The target is an IrrE N-terminal-like domain-containing protein.

Target sequence: MNPPNPWAWLRSRPCIDLVWGGLPAGWRGATDGRTIWIAEGLTQRERRSTLAHEITHIELGLLGPQPPVCEERVRVATARWLLPDIEDVVHVLADSTPQDAAVDLWVTDDMLQTRLAHLTDDERDHMRRHVCAAA

Starting nanobody, numbered sequentially along the chain: QGQLVESGGGLVQPGGSLRLSCADAGDPLDSHHRAWYRQAPGKERELVARILIAGSTFYADFVKGRFTISRDNAKSTLYLQMNSLKPEDTAMYYCARIVLDPDSETYWGQGTRVTVSA

Co-folded model of the target and the binder:
């Protein structure tokens, strides 16, 4: 129906604080489970994707420094949360550039790339049928 | 924030056509996702069609092929062209502005009634 809304998740949990800024240079977000920090100066799509990423850390219980494999797990879970229906992604990509598709799907370019790089076998088969349906 | 104002509803015979309009004086149409929803008596509000910021469109399965969502950014107006209308299309039709940010809500108009009957 409506796109997934990480801001609604946050509003439903008043004990978690949102703080703008206060991050090392180059960091977009962080969390300790009680506070979520989001960098200043991000676009709306960047803020939304960053919030979803930090929420995913909280939901998976992966707080504090994480090895690369756990960060990738967080990135993949976030991408699947924000883009849950591969049919929607394929639909938008059929009609637009990848850059316009990320705008329409309300995610960052790297979030869209992550989603497309981590398809299930069923999703991969679905995309092959859709691309090859010209027969 | 502008107010959403729907118009164009009315009584129409089965097989007929209507074009719904939704004016948003306060916000560029391509700054947010826009949608039409409907609510028949005793039913939940349901998505009819959506137009995304860069122009991609989605349609509910029950209306795909009969209805077309469009926008005229110069007139700040969202449209729903409804063709081949059926009695089951009878409902109150609402336009929506979908905002996904820290203070976000879906903003609704007051609705315009569509009645399809012989």
């Amino acid at each position: 129906m409506n796109p997934p809304n990480p801001w609604a998740w946050l509003r439903s949990r008043p004990c978690i604080d949102l703080v703008w800024g206060g991050l090392p240079a180059g960091w977009r977000g962080a969390t300790d489970g009680r506070t979520i920090w989001i960098a200043e100066g991000l676009t709306q799509r960047e803020r939304r994707s960053t919030l979803a990423h930090e929420i995913t850390h909280i939901e998976l219980g992966l707080l504090g420094p994480q090895p690369p494999v756990c960060e990738e797990r967080v990135r993949v879970a976030t991408a699947r949360w924000l883009l849950p229906d591969i049919e929607d992604v394929v639909h938008v990509l059929a009609d637009s550039t990848p850059q316009d598709a990320a705008v329409d799907l309300w995610v960052t370019d790297d979030m869209l790339q992550t989603r497309l790089a981590h398809l299930t076998d069923d999703e991969r088969d679905h995309m092959r049928r859709h691309v090859c349906a010209a027969a | 924030q502008g107010q959403l104002v729907e118009s164009g509803g009315g009584l129409v015979q089965p097989g007929g056509s209507l074009r719904l309009s939704c004016a948003d004086a306060g916000d560029p149409l391509d700054s947010h996702h826009r949608a039409w929803y409907r609510q028949a008596p005793g039913k939940e509000r349901e998505l009819v069609a959506r137009i995304l910021i860069a122009g991609s469109t989605f349609y509910a399965d029950f209306v795909k092929g009969r209805f077309t969502i469009s926008r005229d950014n110069a007139k700040s107006t969202l449209y729903l062209q409804m063709n081949s209308l059926k009695p089951e299309d009878t409902a109150m039709y609402y336009c929506a502005r979908i905002v996904l940010d820290p203070d976000s809500e879906t903003y609704w108009g007051q609705g315009t009634r569509v009645t399809v009957s012989a």

Nothing here is measured experimentally; structures and binding effects alike are computational predictions.

Round 1 makes the replacement H33→Y in the binder's CDR1, where histidine hydrogen-bonds to the backbone of target D104. In its presence, predicted binding appears greatly enhanced, and the variant becomes the running best. Tyrosine keeps that bond and also rests against target P3 and D104, while CDR2 gains contacts with D104. The larger ring probably fills space that histidine leaves open.

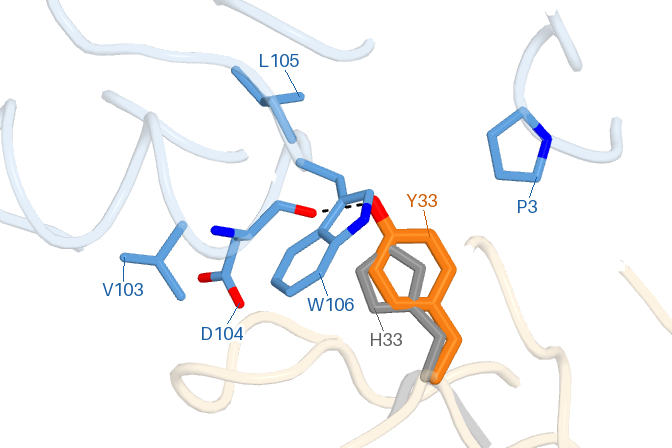
H33→Y, with the old side chain gray, the new one orange, and target P3, V103, D104, L105 and W106 blue. These views use one predicted model apiece and draw its polar contacts as dashes; only those that persist from model to model count as bonds in the text.

Round 2 tries R50→F in CDR2, where arginine touches target M1 and hydrogen-bonds to its backbone and to target N2. Against the running best, the variant loses on predicted affinity. Phenylalanine still touches M1 but forms neither bond, suggesting that nonpolar contact alone is not enough here.

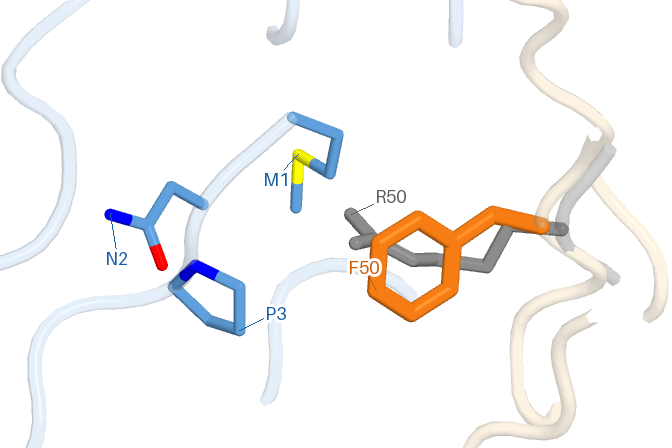
R50→F beside target M1, N2 and P3.

Round 3 tests S56→Y in CDR2. The serine lies against target V92 and D104, hydrogen-bonding to D104 through both side chain and backbone. Predicted affinity is compromised. Tyrosine reaches target H91 but gives up the side-chain bond, and binder T57 and F58 lose their contacts with H91. The bulky ring seems to displace its neighbors.

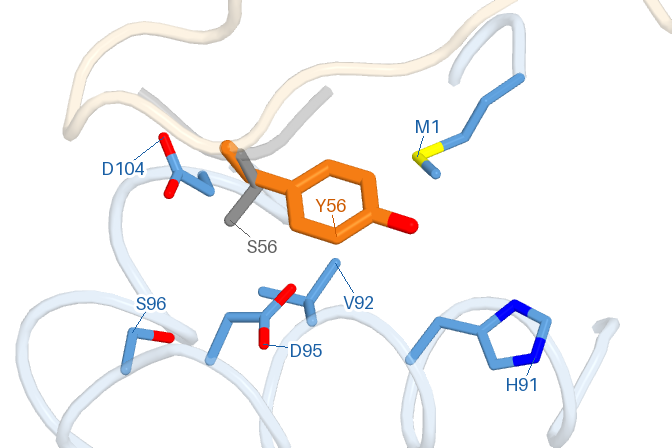
S56→Y among target H91, V92 and D104.

Round 4 introduces L52→F at a CDR2 leucine that rests on target D104. Computationally, this binder compares very unfavorably with the running best. No reliable binding arrangement emerges, so there are no contacts to explain the loss.

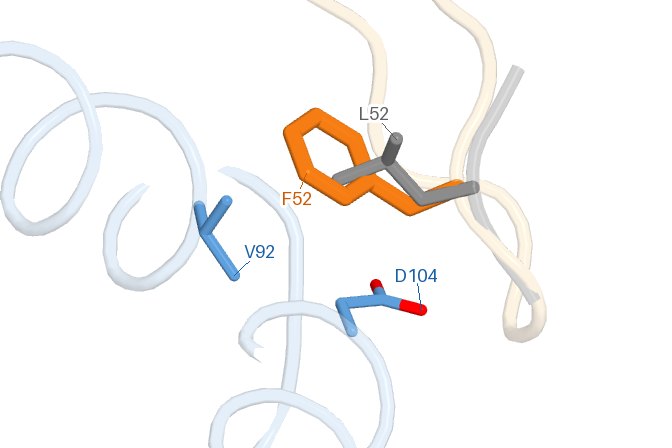
L52→F near target V92 and D104.

Round 5 makes R50→Q, replacing the arginine that bonds to target M1 and N2. The model says this strengthens the interface, and glutamine is carried forward. It keeps only the hydrogen bond to the M1 backbone, while binder Y33 gains contact with M1 and binder D101 bonds to target W106. A smaller, neutral side chain may supply the useful bond while letting other residues settle closer.

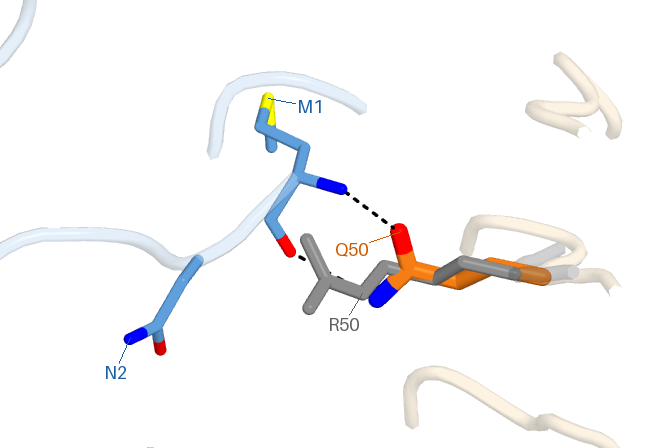
R50→Q beside target M1 and N2.

Round 6 tries P102→E in CDR3, where proline touches target W7 and bonds through its backbone to target R11. Predicted affinity moves upward, and the replacement joins Y33 and Q50 in the running best. Glutamate preserves both contacts and adds a salt bridge to target R47, while binder L100 and S104 gain backbone bonds to W7 and R11, respectively. Charge pairing is a likely reason, perhaps helped by a loop freed from proline's rigidity.

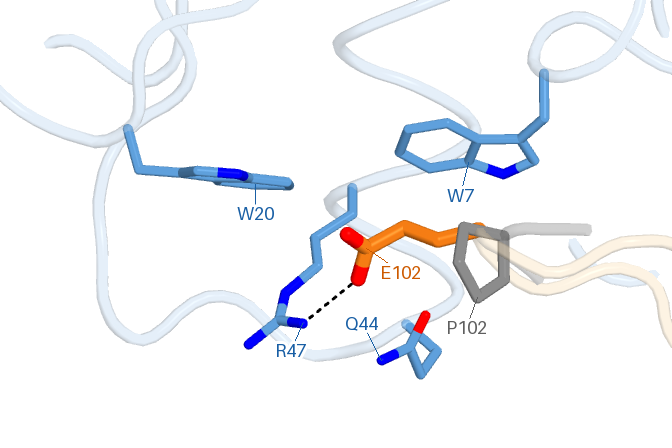
P102→E with target W7, W20, Q44 and R47.

Round 7 tests I53→N in CDR2. The isoleucine leans on target V103 and W106, and its backbone bonds to target D104. With asparagine present, predicted binding appears unaffected, and isoleucine stays. The V103 contact disappears, but the W106 contact and backbone bond survive and may be what matters here.

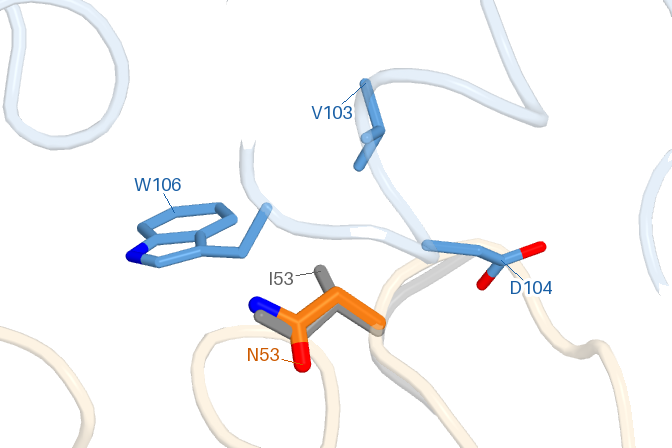
I53→N against target V103, D104 and W106.

Round 8 introduces A54→R in CDR2, where alanine touches target D100 and V103 and makes a backbone bond to target D104. The variant ties with the running best on modelled affinity and is not kept. Arginine forms a salt bridge with D100, but binder G55 loses its bond to D104 and binder S56 no longer nestles against that residue. Gain and loss plausibly cancel.

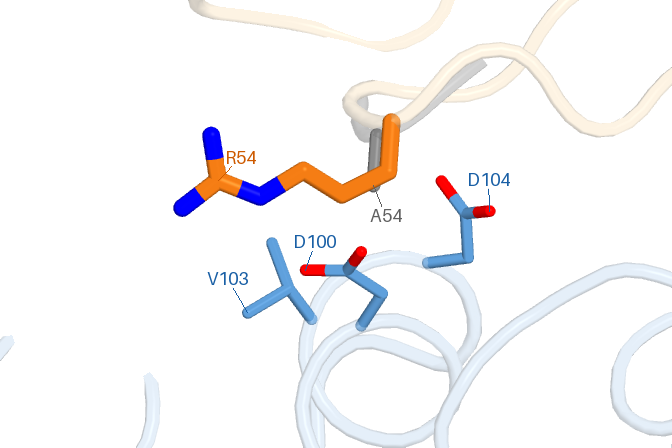
A54→R near target D100, V103 and D104.

Round 9 makes F58→S in CDR2, replacing a ring that spans target M1, D88, H91 and V92. Expected affinity is compromised. Serine only grazes H91, and binder S56 loses its side-chain bond to target D104. This patch probably needs a broad side chain to cover it and steady the loop.

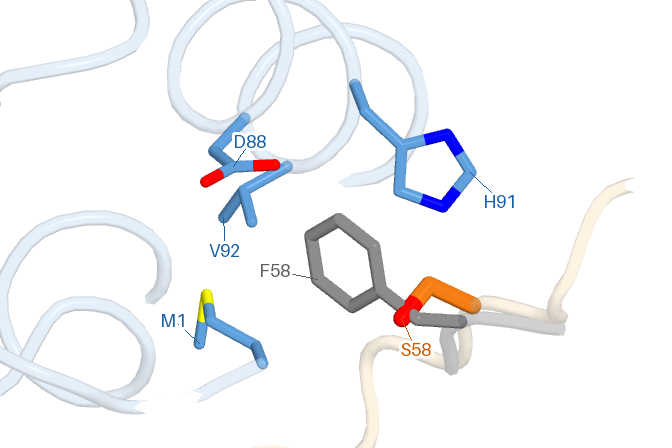
F58→S with target M1, D88, H91 and V92.

Round 10 tries S104→G in the binder's CDR3, where serine hydrogen-bonds to target N5 and R11. Computationally, the variant binds comparably to the running best, which keeps its serine. Glycine loses those bonds and merely brushes R11. They may be worth little, as is common where water can take their place.

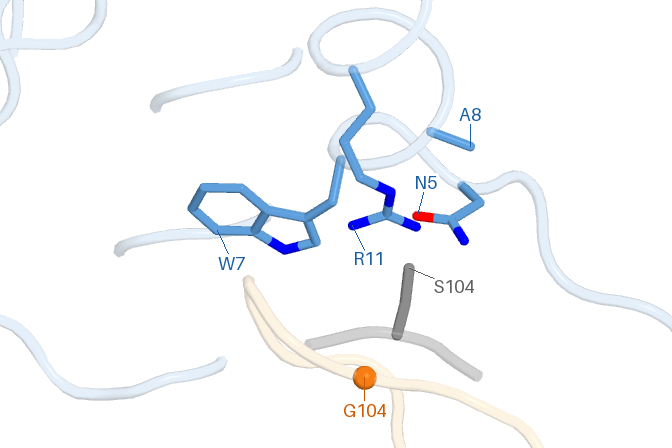
S104→G near target N5, W7, A8 and R11.

Round 11 tests L52→N, at a leucine that now touches target M1 as well as D104. The model says this greatly weakens the interface. The binder docks differently, with asparagine bonding to target D17 and the backbone of target P14. That shift suggests leucine's nonpolar bulk helps hold the original arrangement.

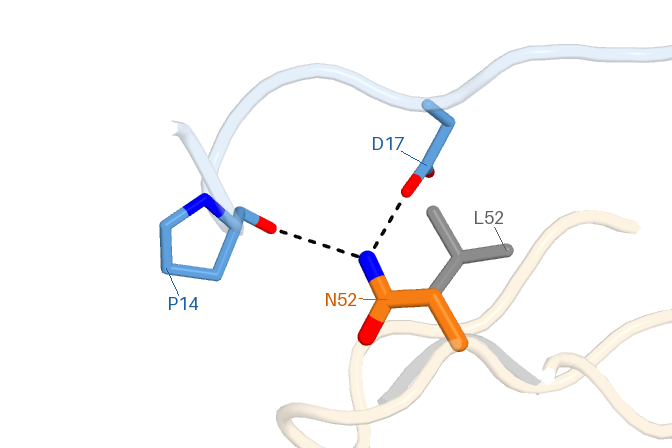
L52→N with target P14 and D17, the old binder overlaid on the new pose.

Round 12 introduces L52→Y at the same leucine, set against target M1 and D104. Computed affinity moves sharply downward. Tyrosine still meets D104, but it loses M1, as do binder Y33 and Q50, and binder G55 no longer bonds to D104. As with phenylalanine, an aromatic ring may be too large for this space.

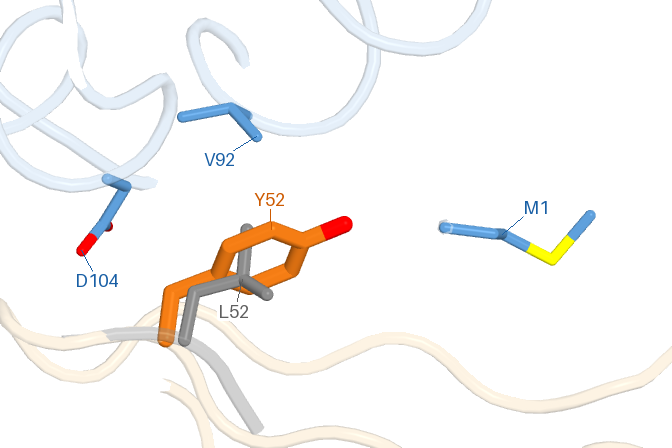
L52→Y among target M1, V92 and D104.

Round 13 makes L100→N in the binder's CDR3. The leucine sits against target P3 and W106, with a backbone bond to target W7. In the presence of asparagine, predicted binding appears diminished. The new residue hydrogen-bonds to target P4, Q44 and R48 but leaves P3 and W7, and binder L52 loses target M1. The polar bonds probably fail to repay the lost hydrophobic contact and the cost of stripping water from an amide.

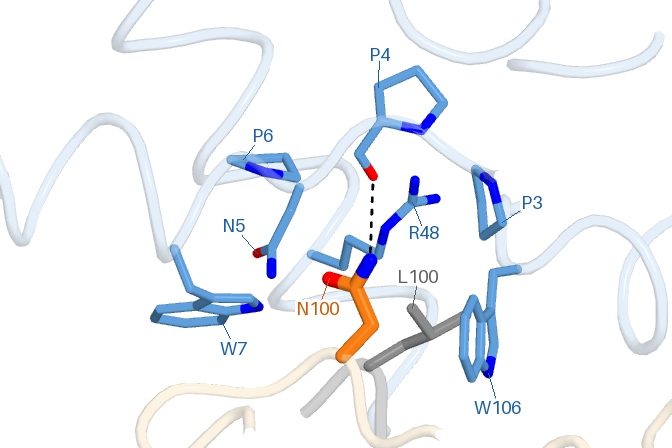
L100→N among target P3, P4, N5, W7, R48 and W106.

Round 14 tries L52→G, removing the side chain that meets target M1 and D104. Against the running best, the variant loses heavily on predicted affinity. Glycine hardly reaches D104, binder Y33 slips off target P3, and CDR3 loses backbone bonds to target W7 and R11. Since aromatic, polar and minimal replacements all fare poorly, the site seems to need both leucine's size and its nonpolar character.

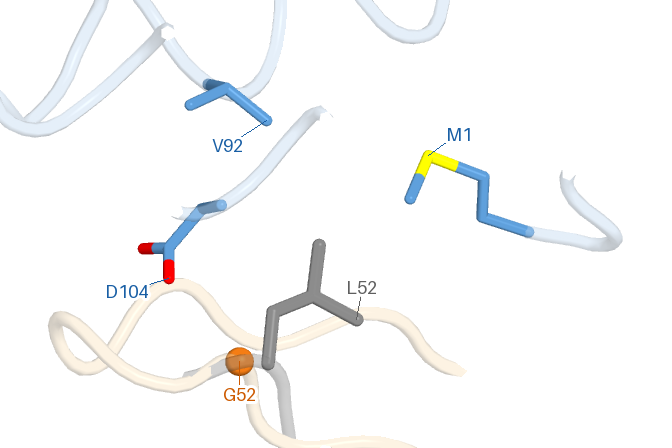
L52→G near target M1, V92 and D104.

Round 15 tests S104→I, replacing the binder serine that bonds to target N5 and R11. Predicted affinity is essentially unaltered, and serine stays. Isoleucine trades those bonds for close contact with target P3 and N5, while other contacts rearrange. Together with the glycine result, this suggests a tolerant position.

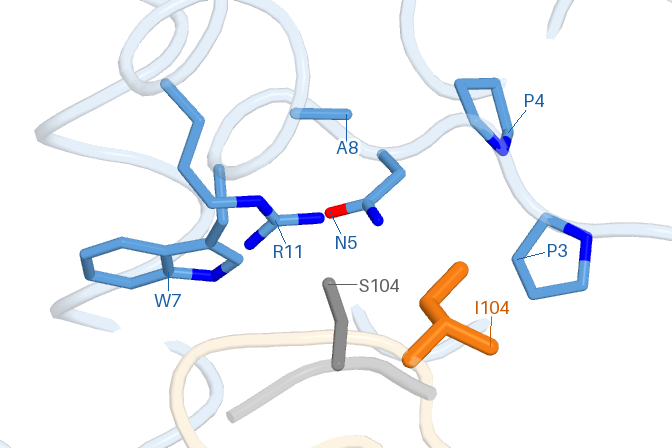
S104→I beside target P3, N5, W7 and R11.

The best design overall is H33→Y/R50→Q/P102→E. Its interface is confidently modelled, and it is predicted to bind far better than the starting nanobody.

Final sequence: QGQLVESGGGLVQPGGSLRLSCADAGDPLDSHYRAWYRQAPGKERELVAQILIAGSTFYADFVKGRFTISRDNAKSTLYLQMNSLKPEDTAMYYCARIVLDEDSETYWGQGTRVTVSA

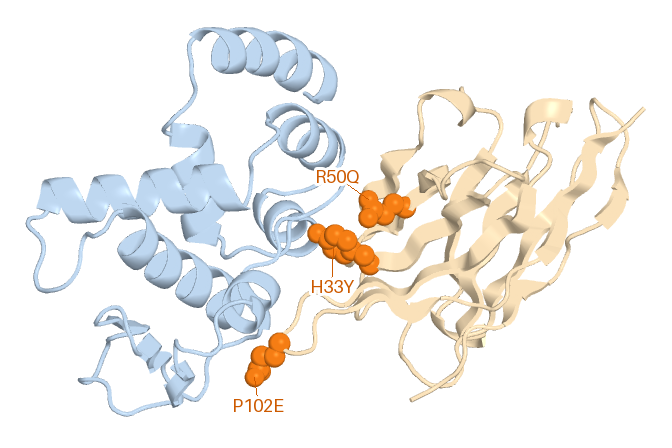
The whole final complex, with the target pale blue, the binder pale orange and the side chains of H33→Y/R50→Q/P102→E as orange spheres.

The predictions favor a binder whose CDR2 wraps around target D104, with backbone hydrogen bonds from binder positions 53 to 56. On that side of the binder, they call for leucine at 52, a small hydrogen-bonding residue such as serine at 56, and aromatic rings at 33 and 58. At binder position 50, they prefer a neutral polar side chain that bonds to the backbone of target M1. In CDR3, they favor a hydrophobic residue at 100, against target P3 and W106, and an acidic one at 102, facing target R47.

Binder positions 53, 54 and 104 accept the replacements tried, without predicted gain. The predictions argue most strongly against changing binder L52, and also against aromatic rings at 50 or 56 and small polar residues at 58 or 100. An added hydrogen bond or salt bridge is no guarantee of better predicted binding when it costs contacts nearby.